Target, a bacterial DUF1330 domain-containing protein: MRYARAIIGTHRNRPLHDFMPDSAPAYLIGHITIKDEAKWARYRAGVPATLEPWGGELVFRGRRAAVLAGHHDATDTVVLRFPDLASLQGWFNSSAYQALIPVREQAADVVLVAYES

Starting antibody Fv, its heavy (H:) and light (L:) chains each numbered sequentially: VH: EVQLVQSGAEVKKPGSSVKVSCKASGGDFSLSIISWVRQAPGQGLEWMGAILPLVGLTNYAQKFQGRVTITADESTSTAYMELSSLRSEDTAVYYCARLDLPRPDSNYWGQGTLVTVSS VL: NFMLTQPHSVSESPGKTVTISCTRSSGSIGSYPVQWYQQRPGSAPTTVIYENSYRPSGVPDRFSGSIDSSSNSASLTISGLKTEDEADYYCQSFDSGPFAYVFGGGTKLTVL

This is the structural model for those sequences.
């Protein structure tokens, strides 16, 4: 079972010290400089459908209010959470998400970084 | 249930155009990628182009750029492929194929439309 | 811009296992998802593997897909071959550079 939304751990058949470990969620953090607001809105409308099979969830979307230290040129940030890194990678490489990339590239300059925990 | 039903076979003369329809049922048509793929007699599958109505994306294989137009009518859940300046080598079965963004296992194919180009 | 190369034909006996290769000529096979389609004579293609290794509902688990980064190839493996598996098989990948789907040339599977 490779779909993130359907991964369910079982506790019944595990050794005592092999209690099911907590899911190790993975995060995608995107730093975004929007070039075309209309195309960005269309891209953004398509993304939720691509996340569903992989268990991806929007955790945060925000506009830069201030740079408190260092430098940070991007104006917007999004954070997506996935059940694990494999799910995040599966989503990013999926046919559905890949189809949105041409409009994403016309809409914005992005830096997308995957994090494991 | 998702189904794709294509228009019937056509016989065309060289230099004319053909427009093949692909009516989708089930699912959300706007969240679909509709591809057009052709297969000449005895040959393999050849991608022609695709449309994703939600984001207004249409793209064509370089070989067909300038001769193919792919459109969609969301009110009827129908995609269209028009190929102009037909030649005998355009004789093929033309398929539409559908992928729904929220359902990665949803790659469905229409039944095919035979287009014969002959004098 | 790349090609997907498949063997022209493969054959094997019922009950045995066959593997059909799909080699990508440039760019990484692992960067974009690979689909596998089965086409029986006179019929439209049907999907047997999507997103490298997943099976649609109704496809038997004796069909499996894999990626090998070292050979830059994808593989379709069919175990426990049955006569109904006799068909043409196509791999397909996606190229976001020119935004195009690319099909392999197809492999005719004969079950003897």
């Amino acid at each position: 079972m490779r779909y993130a939304r359907a991964i369910i751990g079982t506790h019944r058949n595990r050794p005592l010290h092999d209690f099911m470990p907590d899911s190790a969620p993975a995060y995608l953090i995107g730093h975004i400089t929007i070039k075309d607001e209309a195309k960005w809105a269309r891209y953004r409308a398509g993304v939720p459908a691509t996340l569903e099979p992989w268990g991806g969830e929007l955790v945060f979307r925000g506009r830069r209010a201030a740079v408190l230290a260092g430098h940070h040129d991007a104006t917007d940030t999004v954070v997506l959470r996935f059940p694990d890194l494999a799910s995040l990678q599966g989503w990013f490489n999926s046919s559905a998400y890949q189809a949105l990339i041409p409009v994403r590239e016309q809409a914005a300059d992005v830096v997308l970084v995957a994090y494991e925990s | 249930e998702v189904q794709l039903v294509q228009s019937g076979a056509e016989v065309k003369k060289p230099g004319s155009s053909v427009k093949v329809s692909c009516k989708a049922s089930g699912g959300d048509f706007s969240l679909s990628i509709i591809s057009w793929v052709r297969q000449a007699p005895g040959q393999g599958l050849e991608w022609m182009g695709a449309i994703l109505p939600l984001v207004g994306l249409t793209n064509y294989a370089q070989k067909f750029q300038g001769r193919v137009t792919i459109t969609a009518d969301e009110s009827t859940s129908t995609a269209y492929m028009e190929l102009s300046s037909l030649r005998s080598e355009d004789t093929a079965v033309y398929y539409c194929a559908r992928l729904d963004l929220p359902r990665p296992d949803s790659n469905y194919w229409g039944q095919g439309t035979l287009v014969t180009v002959s004098s | 811009n790349f090609m997907l190369t498949q063997p022209h034909s493969v054959s094997e006996s019922p009950g045995k296992t066959v593997t059909i290769s799909c080699t990508r000529s440039s760019g990484s096979i692992g960067s974009y998802p690979v689909q596998w389609y089965q086409q029986r004579p006179g019929s439209a293609p049907t999907t047997v593997i999507y997103e490298n290794s997943y099976r649609p509902s109704g496809v038997p688990d004796r069909f499996s897909g894999s990626i090998d980064s070292s050979s830059n190839s994808a593989s379709l493996t069919i175990s426990g071959l049955k006569t109904e598996d006799e068909a043409d098989y196509y791999c397909q990948s996606f190229d976001s550079g020119p935004f195009a789907y690319v099909f392999g040339g197809g492999t005719k599977l004969t079950v003897l």

All structures and binding outcomes here are computed, not measured.

## Round 1

L:Tyr54→Leu + L:Phe99→Tyr changes a tyrosine with no steady target contact and a phenylalanine resting on target Ala99 and Pro102. The variant is predicted to perform far worse than the starting design, which remains the incumbent. It has no reliable pose, so contacts cannot explain the drop.

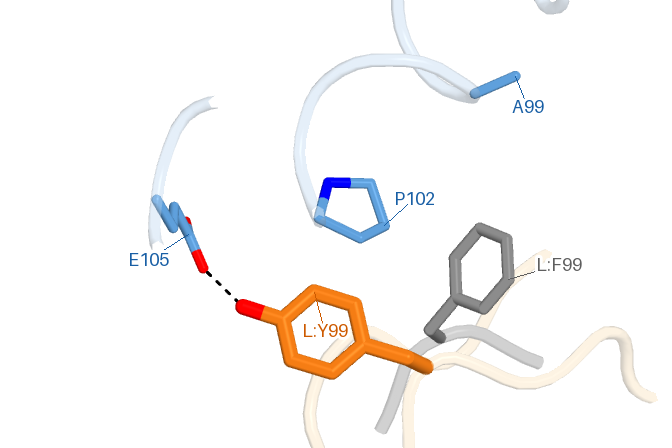
L:Phe99→Tyr beside target Ala99, Pro102 and Glu105, with the old side chain gray, the new one orange and target residues blue. Throughout, dashed lines are the polar contacts of just the one model drawn; the text follows the consensus of the predictions, so the two can differ.

## Round 2

In H:Ile33→Val + H:Arg103→Lys, the isoleucine lies against target Ala99, while the arginine has no consistent partner. The model expects binding to fall, and the incumbent stays. Shorter valine may reach Ala99 less well, but no dependable pose supports that guess.

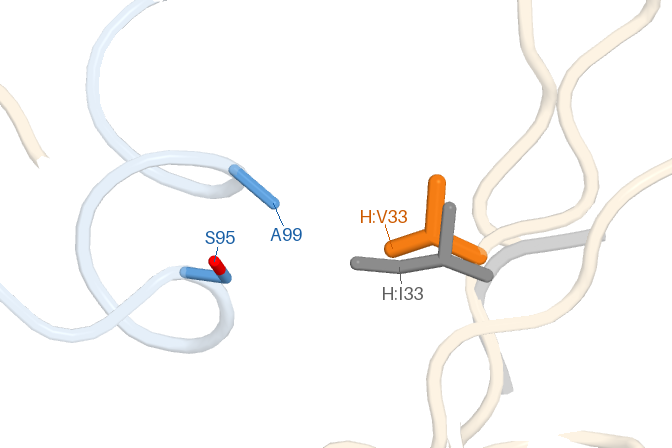
H:Ile33→Val near target Ser95 and Ala99.

## Round 3

Consider H:Gly56→Asp + L:Pro33→Ala. The glycine grazes target Arg42, and the CDR-L1 proline sits against target Asn93, Ser94 and Ser95. Predicted affinity is greatly raised, making this the incumbent.

The pose shifts. H:Asp56 forms a salt bridge with Arg42, and L:Ala33 makes a backbone-to-backbone hydrogen bond with Asn93. Hydrogen bonds also appear from the L:Gly30 backbone to Asn93 and from L:Gln35 to Ser95. Charge pairing may help, as may the backbone NH that proline lacks, but their contributions cannot be separated.

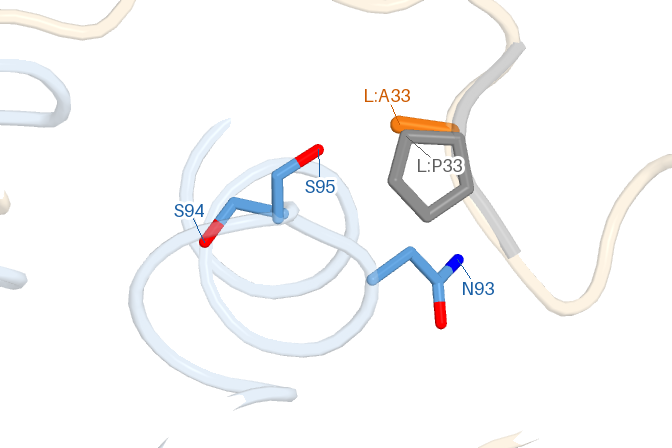
L:Pro33→Ala beside target Asn93, Ser94 and Ser95, with the old binder laid onto the new pose.

## Round 4

H:Leu54→Ile + L:Tyr54→Phe alters residues that contact target Ala45 and Leu16, respectively. In the prediction, the pair appears to compromise binding severely and is dropped. The substitutions move a branch point and remove a hydroxyl, but without a trustworthy pose the cause stays open.

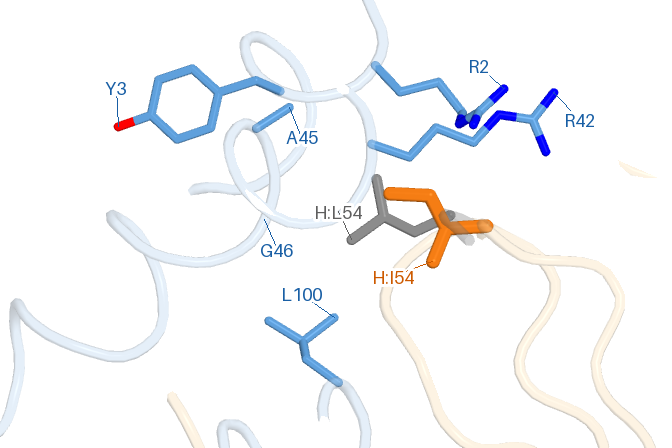
H:Leu54→Ile among target residues including Arg42, Ala45 and Gly46.

## Round 5

H:Leu31→Phe + H:Val55→Ile enlarges a leucine on target Ala49 and a valine against target Arg42 and Val103. The variant is computed to perform far worse than the incumbent and is set aside.

Both positions keep their partners, and H:Ile55 adds target Leu100, but L:Glu51 loses a hydrogen bond to target Ser95. The extra bulk may disturb how the light chain sits.

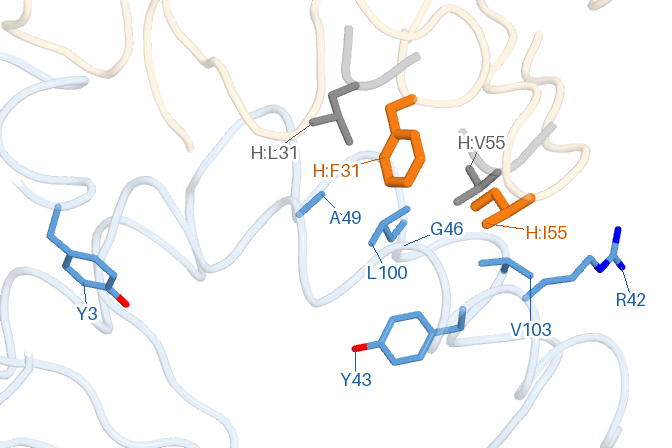
H:Leu31→Phe + H:Val55→Ile with target Arg42, Ala49, Leu100 and Val103.

## Round 6

H:Ser30→Asp + H:Pro53→Trp replaces a serine that brushes target Tyr3 and a proline with no stable contact. The model expects binding to fall sharply, so neither is kept. No convincing pose emerges; the added charge or a reshaped CDR-H2 could be responsible.

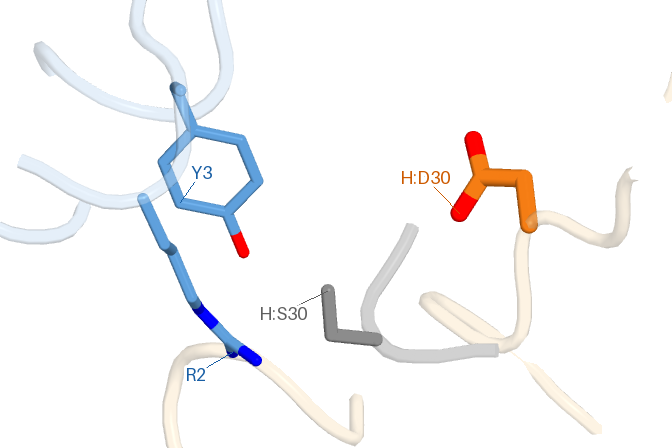
H:Ser30→Asp near target Arg2 and Tyr3, with the variant laid onto the earlier design's pose.

## Round 7

Take H:Pro102→Gly + L:Phe99→Arg. The CDR-H3 proline meets target Ala49, and the CDR-L3 phenylalanine covers target Ala99 and Pro102. Modelled affinity is much lowered, and the incumbent stands.

H:Gly102 only skims target Ala49 and Pro53. L:Arg99 hydrogen-bonds to the target Gln98 backbone and lies along Ile101 and Pro102, while H:Leu52 reaches Ala99. However, the H:Asp56 salt bridge and a bond from L:Glu51 to Ser95 disappear, which plausibly outweighs the gains.

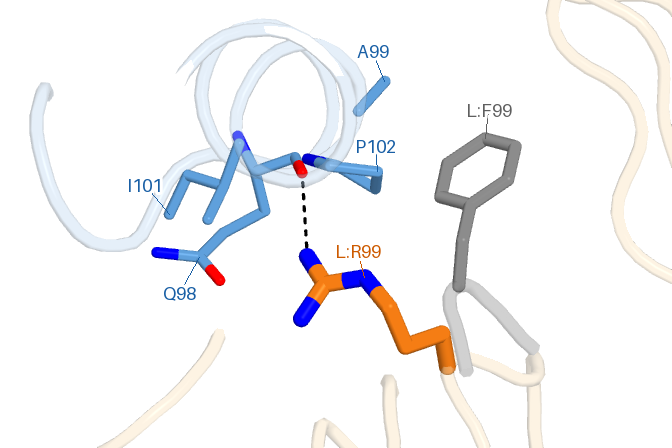
L:Phe99→Arg beside target Gln98, Ala99, Ile101 and Pro102.

## Round 8

H:Pro102→Gly + L:Tyr32→Asn again removes the proline on target Ala49, now along with a tyrosine leaning on target Gln98. The pair appears to boost predicted binding and is carried forward.

In a shifted pose, L:Asn32 hydrogen-bonds to Gln98, L:Phe94 gains contact with target Ala99, and H:Gly102 lightly touches Ala49 and Pro53. Since the glycine also features in round 7, its companion substitutions likely explain the contrast. A compact amide may suit Gln98 better than a ring, though the glycine's own effect is unknown.

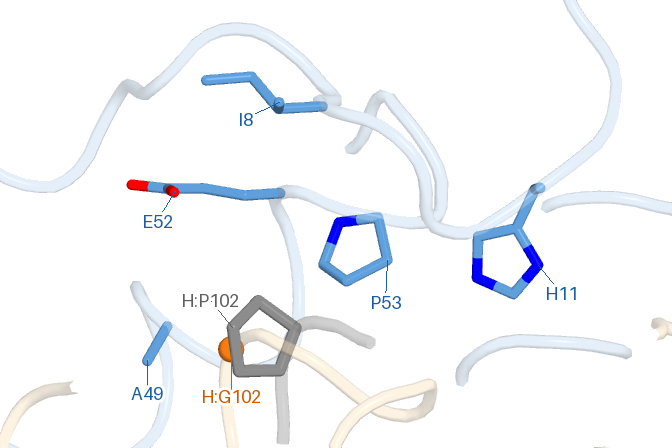
H:Pro102→Gly near target Ala49, Glu52 and Pro53.

## Round 9

H:Asp56→Leu + L:Phe94→Tyr changes an aspartate that now simply packs against target Arg42 and a ring on target Gln98 and Ala99. The variant is predicted to fare far worse than the incumbent and is discarded. Its pose is uncertain, so lost charge near Arg42 and crowding by the new hydroxyl remain only possibilities.

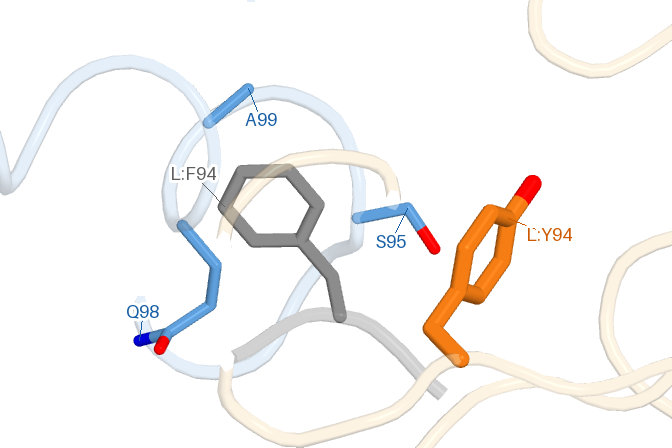
L:Phe94→Tyr beside target Ser95, Gln98 and Ala99.

## Round 10

L:Ser31→Gly + L:Tyr54→Gln involves marginal contacts: the serine with target Asn93 and Gln98, the tyrosine with target Trp54. The model expects binding to fall, leaving the incumbent in place.

L:Gly31 keeps the faint contacts, L:Gln54 finds no steady partner, and L:Glu51 loses its hydrogen bonding to target Ser95, backbone included. That indirect loss may account for the decline.

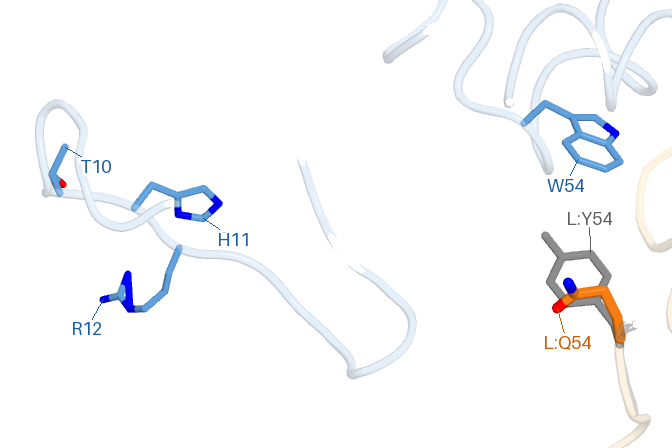
L:Tyr54→Gln near target Thr10, His11, Arg12 and Trp54.

## Round 11

Consider H:Val55→Glu + L:Glu51→Ser. The valine nestles against target Arg42, Leu100 and Val103; the glutamate touches target Ser94 and hydrogen-bonds to the side chain and backbone of Ser95. Computed affinity is greatly lowered, and the pair is rejected.

The model cannot place this variant with confidence. A charge in a largely nonpolar site is probably costly, and serine may be too short to replace the glutamate's bonds.

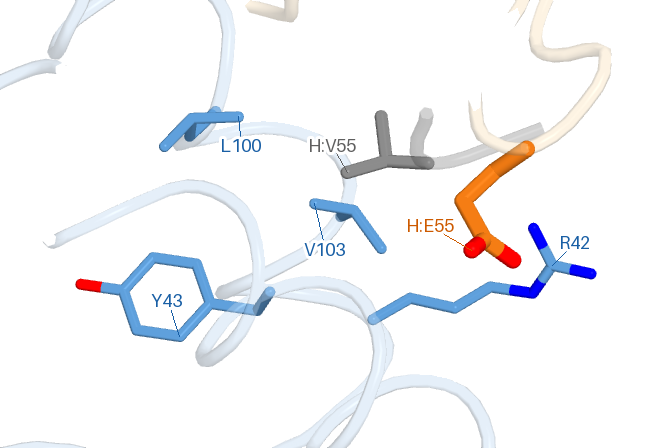
H:Val55→Glu among target Arg42, Tyr43, Leu100 and Val103, with the variant laid onto the earlier design's pose.

## Round 12

L:Phe94→Ser + L:Pro98→Lys alters CDR-L3, where the ring contacts target Gln98 and Ala99 and the proline has no lasting partner. By the model's estimate, the pair appears to boost binding, giving a new incumbent.

L:Ser94 only grazes Gln98, and L:Lys98 brushes target Pro102. The gains lie elsewhere: L:Ala33 meets target Ser94, framework residue L:Tyr50 hydrogen-bonds to the target Gly9 backbone, and L:Tyr54 rests on target Ile8. A smaller side chain or a freer loop may let the light chain settle better.

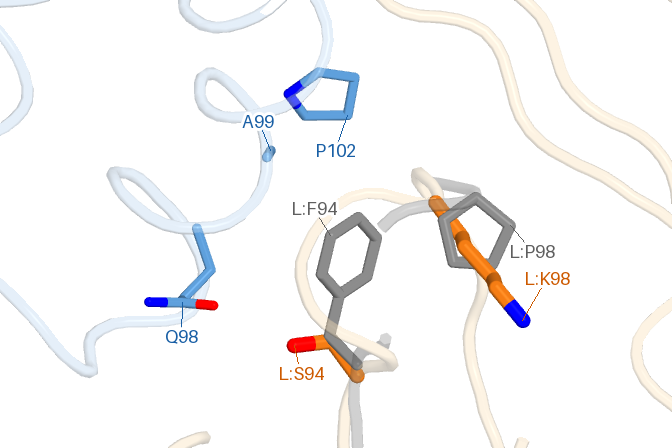
L:Phe94→Ser + L:Pro98→Lys beside target Gln98, Ala99 and Pro102.

## Round 13

L:Ala33→Thr + L:Ser94→Leu enlarges an alanine that touches target Ser94 and is backbone-bonded to Asn93, and a serine just reaching target Gln98. The variant is predicted to perform far worse, so the incumbent holds.

L:Thr33 keeps the backbone bond and adds a hydrogen bond to target Ser95, while L:Leu94 covers Ser95, Gln98 and Ala99. Yet L:Glu51 loses a bond to Ser95, L:Tyr50 its bond to Gly9, and L:Tyr54 its contact with Ile8. Added bulk seems to buy local contacts at the expense of the wider fit.

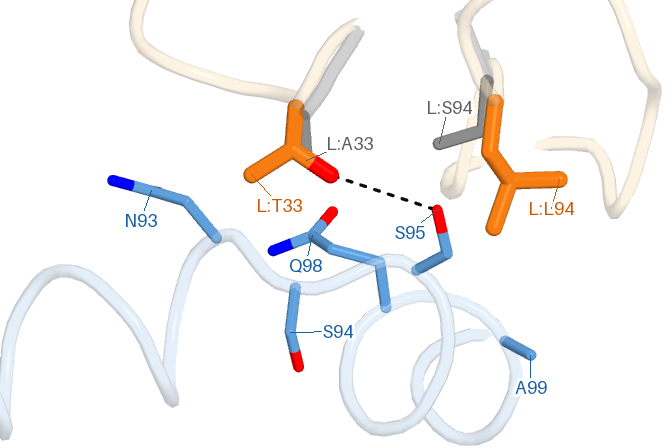
L:Ala33→Thr + L:Ser94→Leu with target Asn93, Ser94, Ser95, Gln98 and Ala99.

## Round 14

L:Tyr54→Val + L:Ser94→Asn replaces the tyrosine on target Ile8 and the serine skimming target Gln98. The model expects binding to fall, and neither substitution is retained.

L:Val54 makes no steady contact. L:Asn94 hydrogen-bonds to target Ser95, while L:Glu51 picks up target Trp54 but loses its bond to the Ser95 backbone. The L:Tyr50 bond to Gly9 and the L:Ala33 contact with target Ser94 also go. The new contacts probably fail to repay these losses.

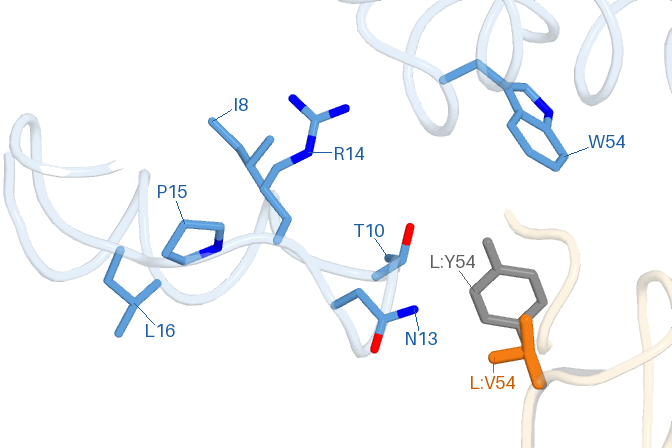
L:Tyr54→Val near target Ile8, Thr10, Leu16 and Trp54.

## The resulting design

The best design overall is the round 12 variant: VH: EVQLVQSGAEVKKPGSSVKVSCKASGGDFSLSIISWVRQAPGQGLEWMGAILPLVDLTNYAQKFQGRVTITADESTSTAYMELSSLRSEDTAVYYCARLDLGRPDSNYWGQGTLVTVSS VL: NFMLTQPHSVSESPGKTVTISCTRSSGSIGSNAVQWYQQRPGSAPTTVIYENSYRPSGVPDRFSGSIDSSSNSASLTISGLKTEDEADYYCQSSDSGKFAYVFGGGTKLTVL

It carries H:Gly56→Asp + H:Pro102→Gly + L:Tyr32→Asn + L:Pro33→Ala + L:Phe94→Ser + L:Pro98→Lys. Its predicted binding is far better than the starting design's, and its interface is modelled with confidence.

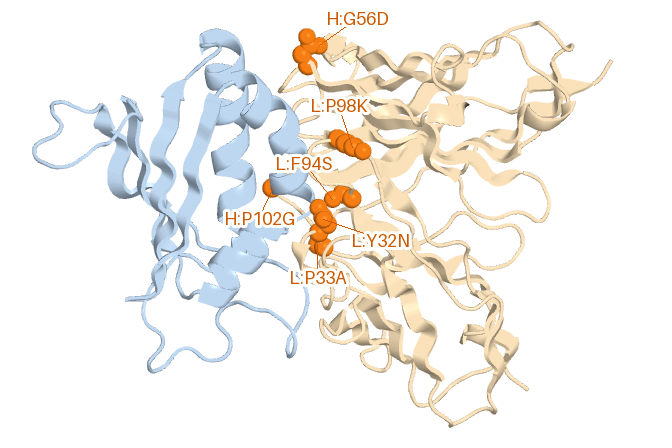
The whole final complex, with the target pale blue, the binder pale orange and side chains that differ from the start as orange spheres.

## What this target wants

Because substitutions come in pairs, preferences at single positions are inferences.

On the light chain, the predictions favor hydrogen bonding to target Asn93, Ser95 and Gln98. The backbones of L:Gly30 and L:Ala33 engage Asn93, L:Gln35 and L:Glu51 engage Ser95, and L:Asn32 and L:Ser96 engage Gln98. L:Glu51 especially merits protection, since every variant that loses any of its bonding to Ser95 ranks lower. Small residues, L:Ala33 and L:Ser94, suit this patch. Aromatics flank it: L:Tyr50 and L:Tyr54 on target Ile8, and L:Phe99 on target Ala99.

On the heavy chain, they favor aliphatic packing against the target's helices: H:Leu31 on Ala49, H:Ile33 on Ala99, H:Leu54 on Ala45, H:Val55 on Arg42, Leu100 and Val103, H:Leu57 on Pro102, H:Leu101 on Ala96, and H:Pro104 on Pro53. Acidic H:Asp56 is worth keeping, although its salt bridge does not persist.

The predictions argue against proline at L:33, enlarging L:Ala33 or L:Ser94, extra bulk at H:31, bulk or charge at H:55, and replacing L:Tyr54 or L:Phe99. Even conservative pairs can fare poorly, so judge each new contact by what it displaces elsewhere.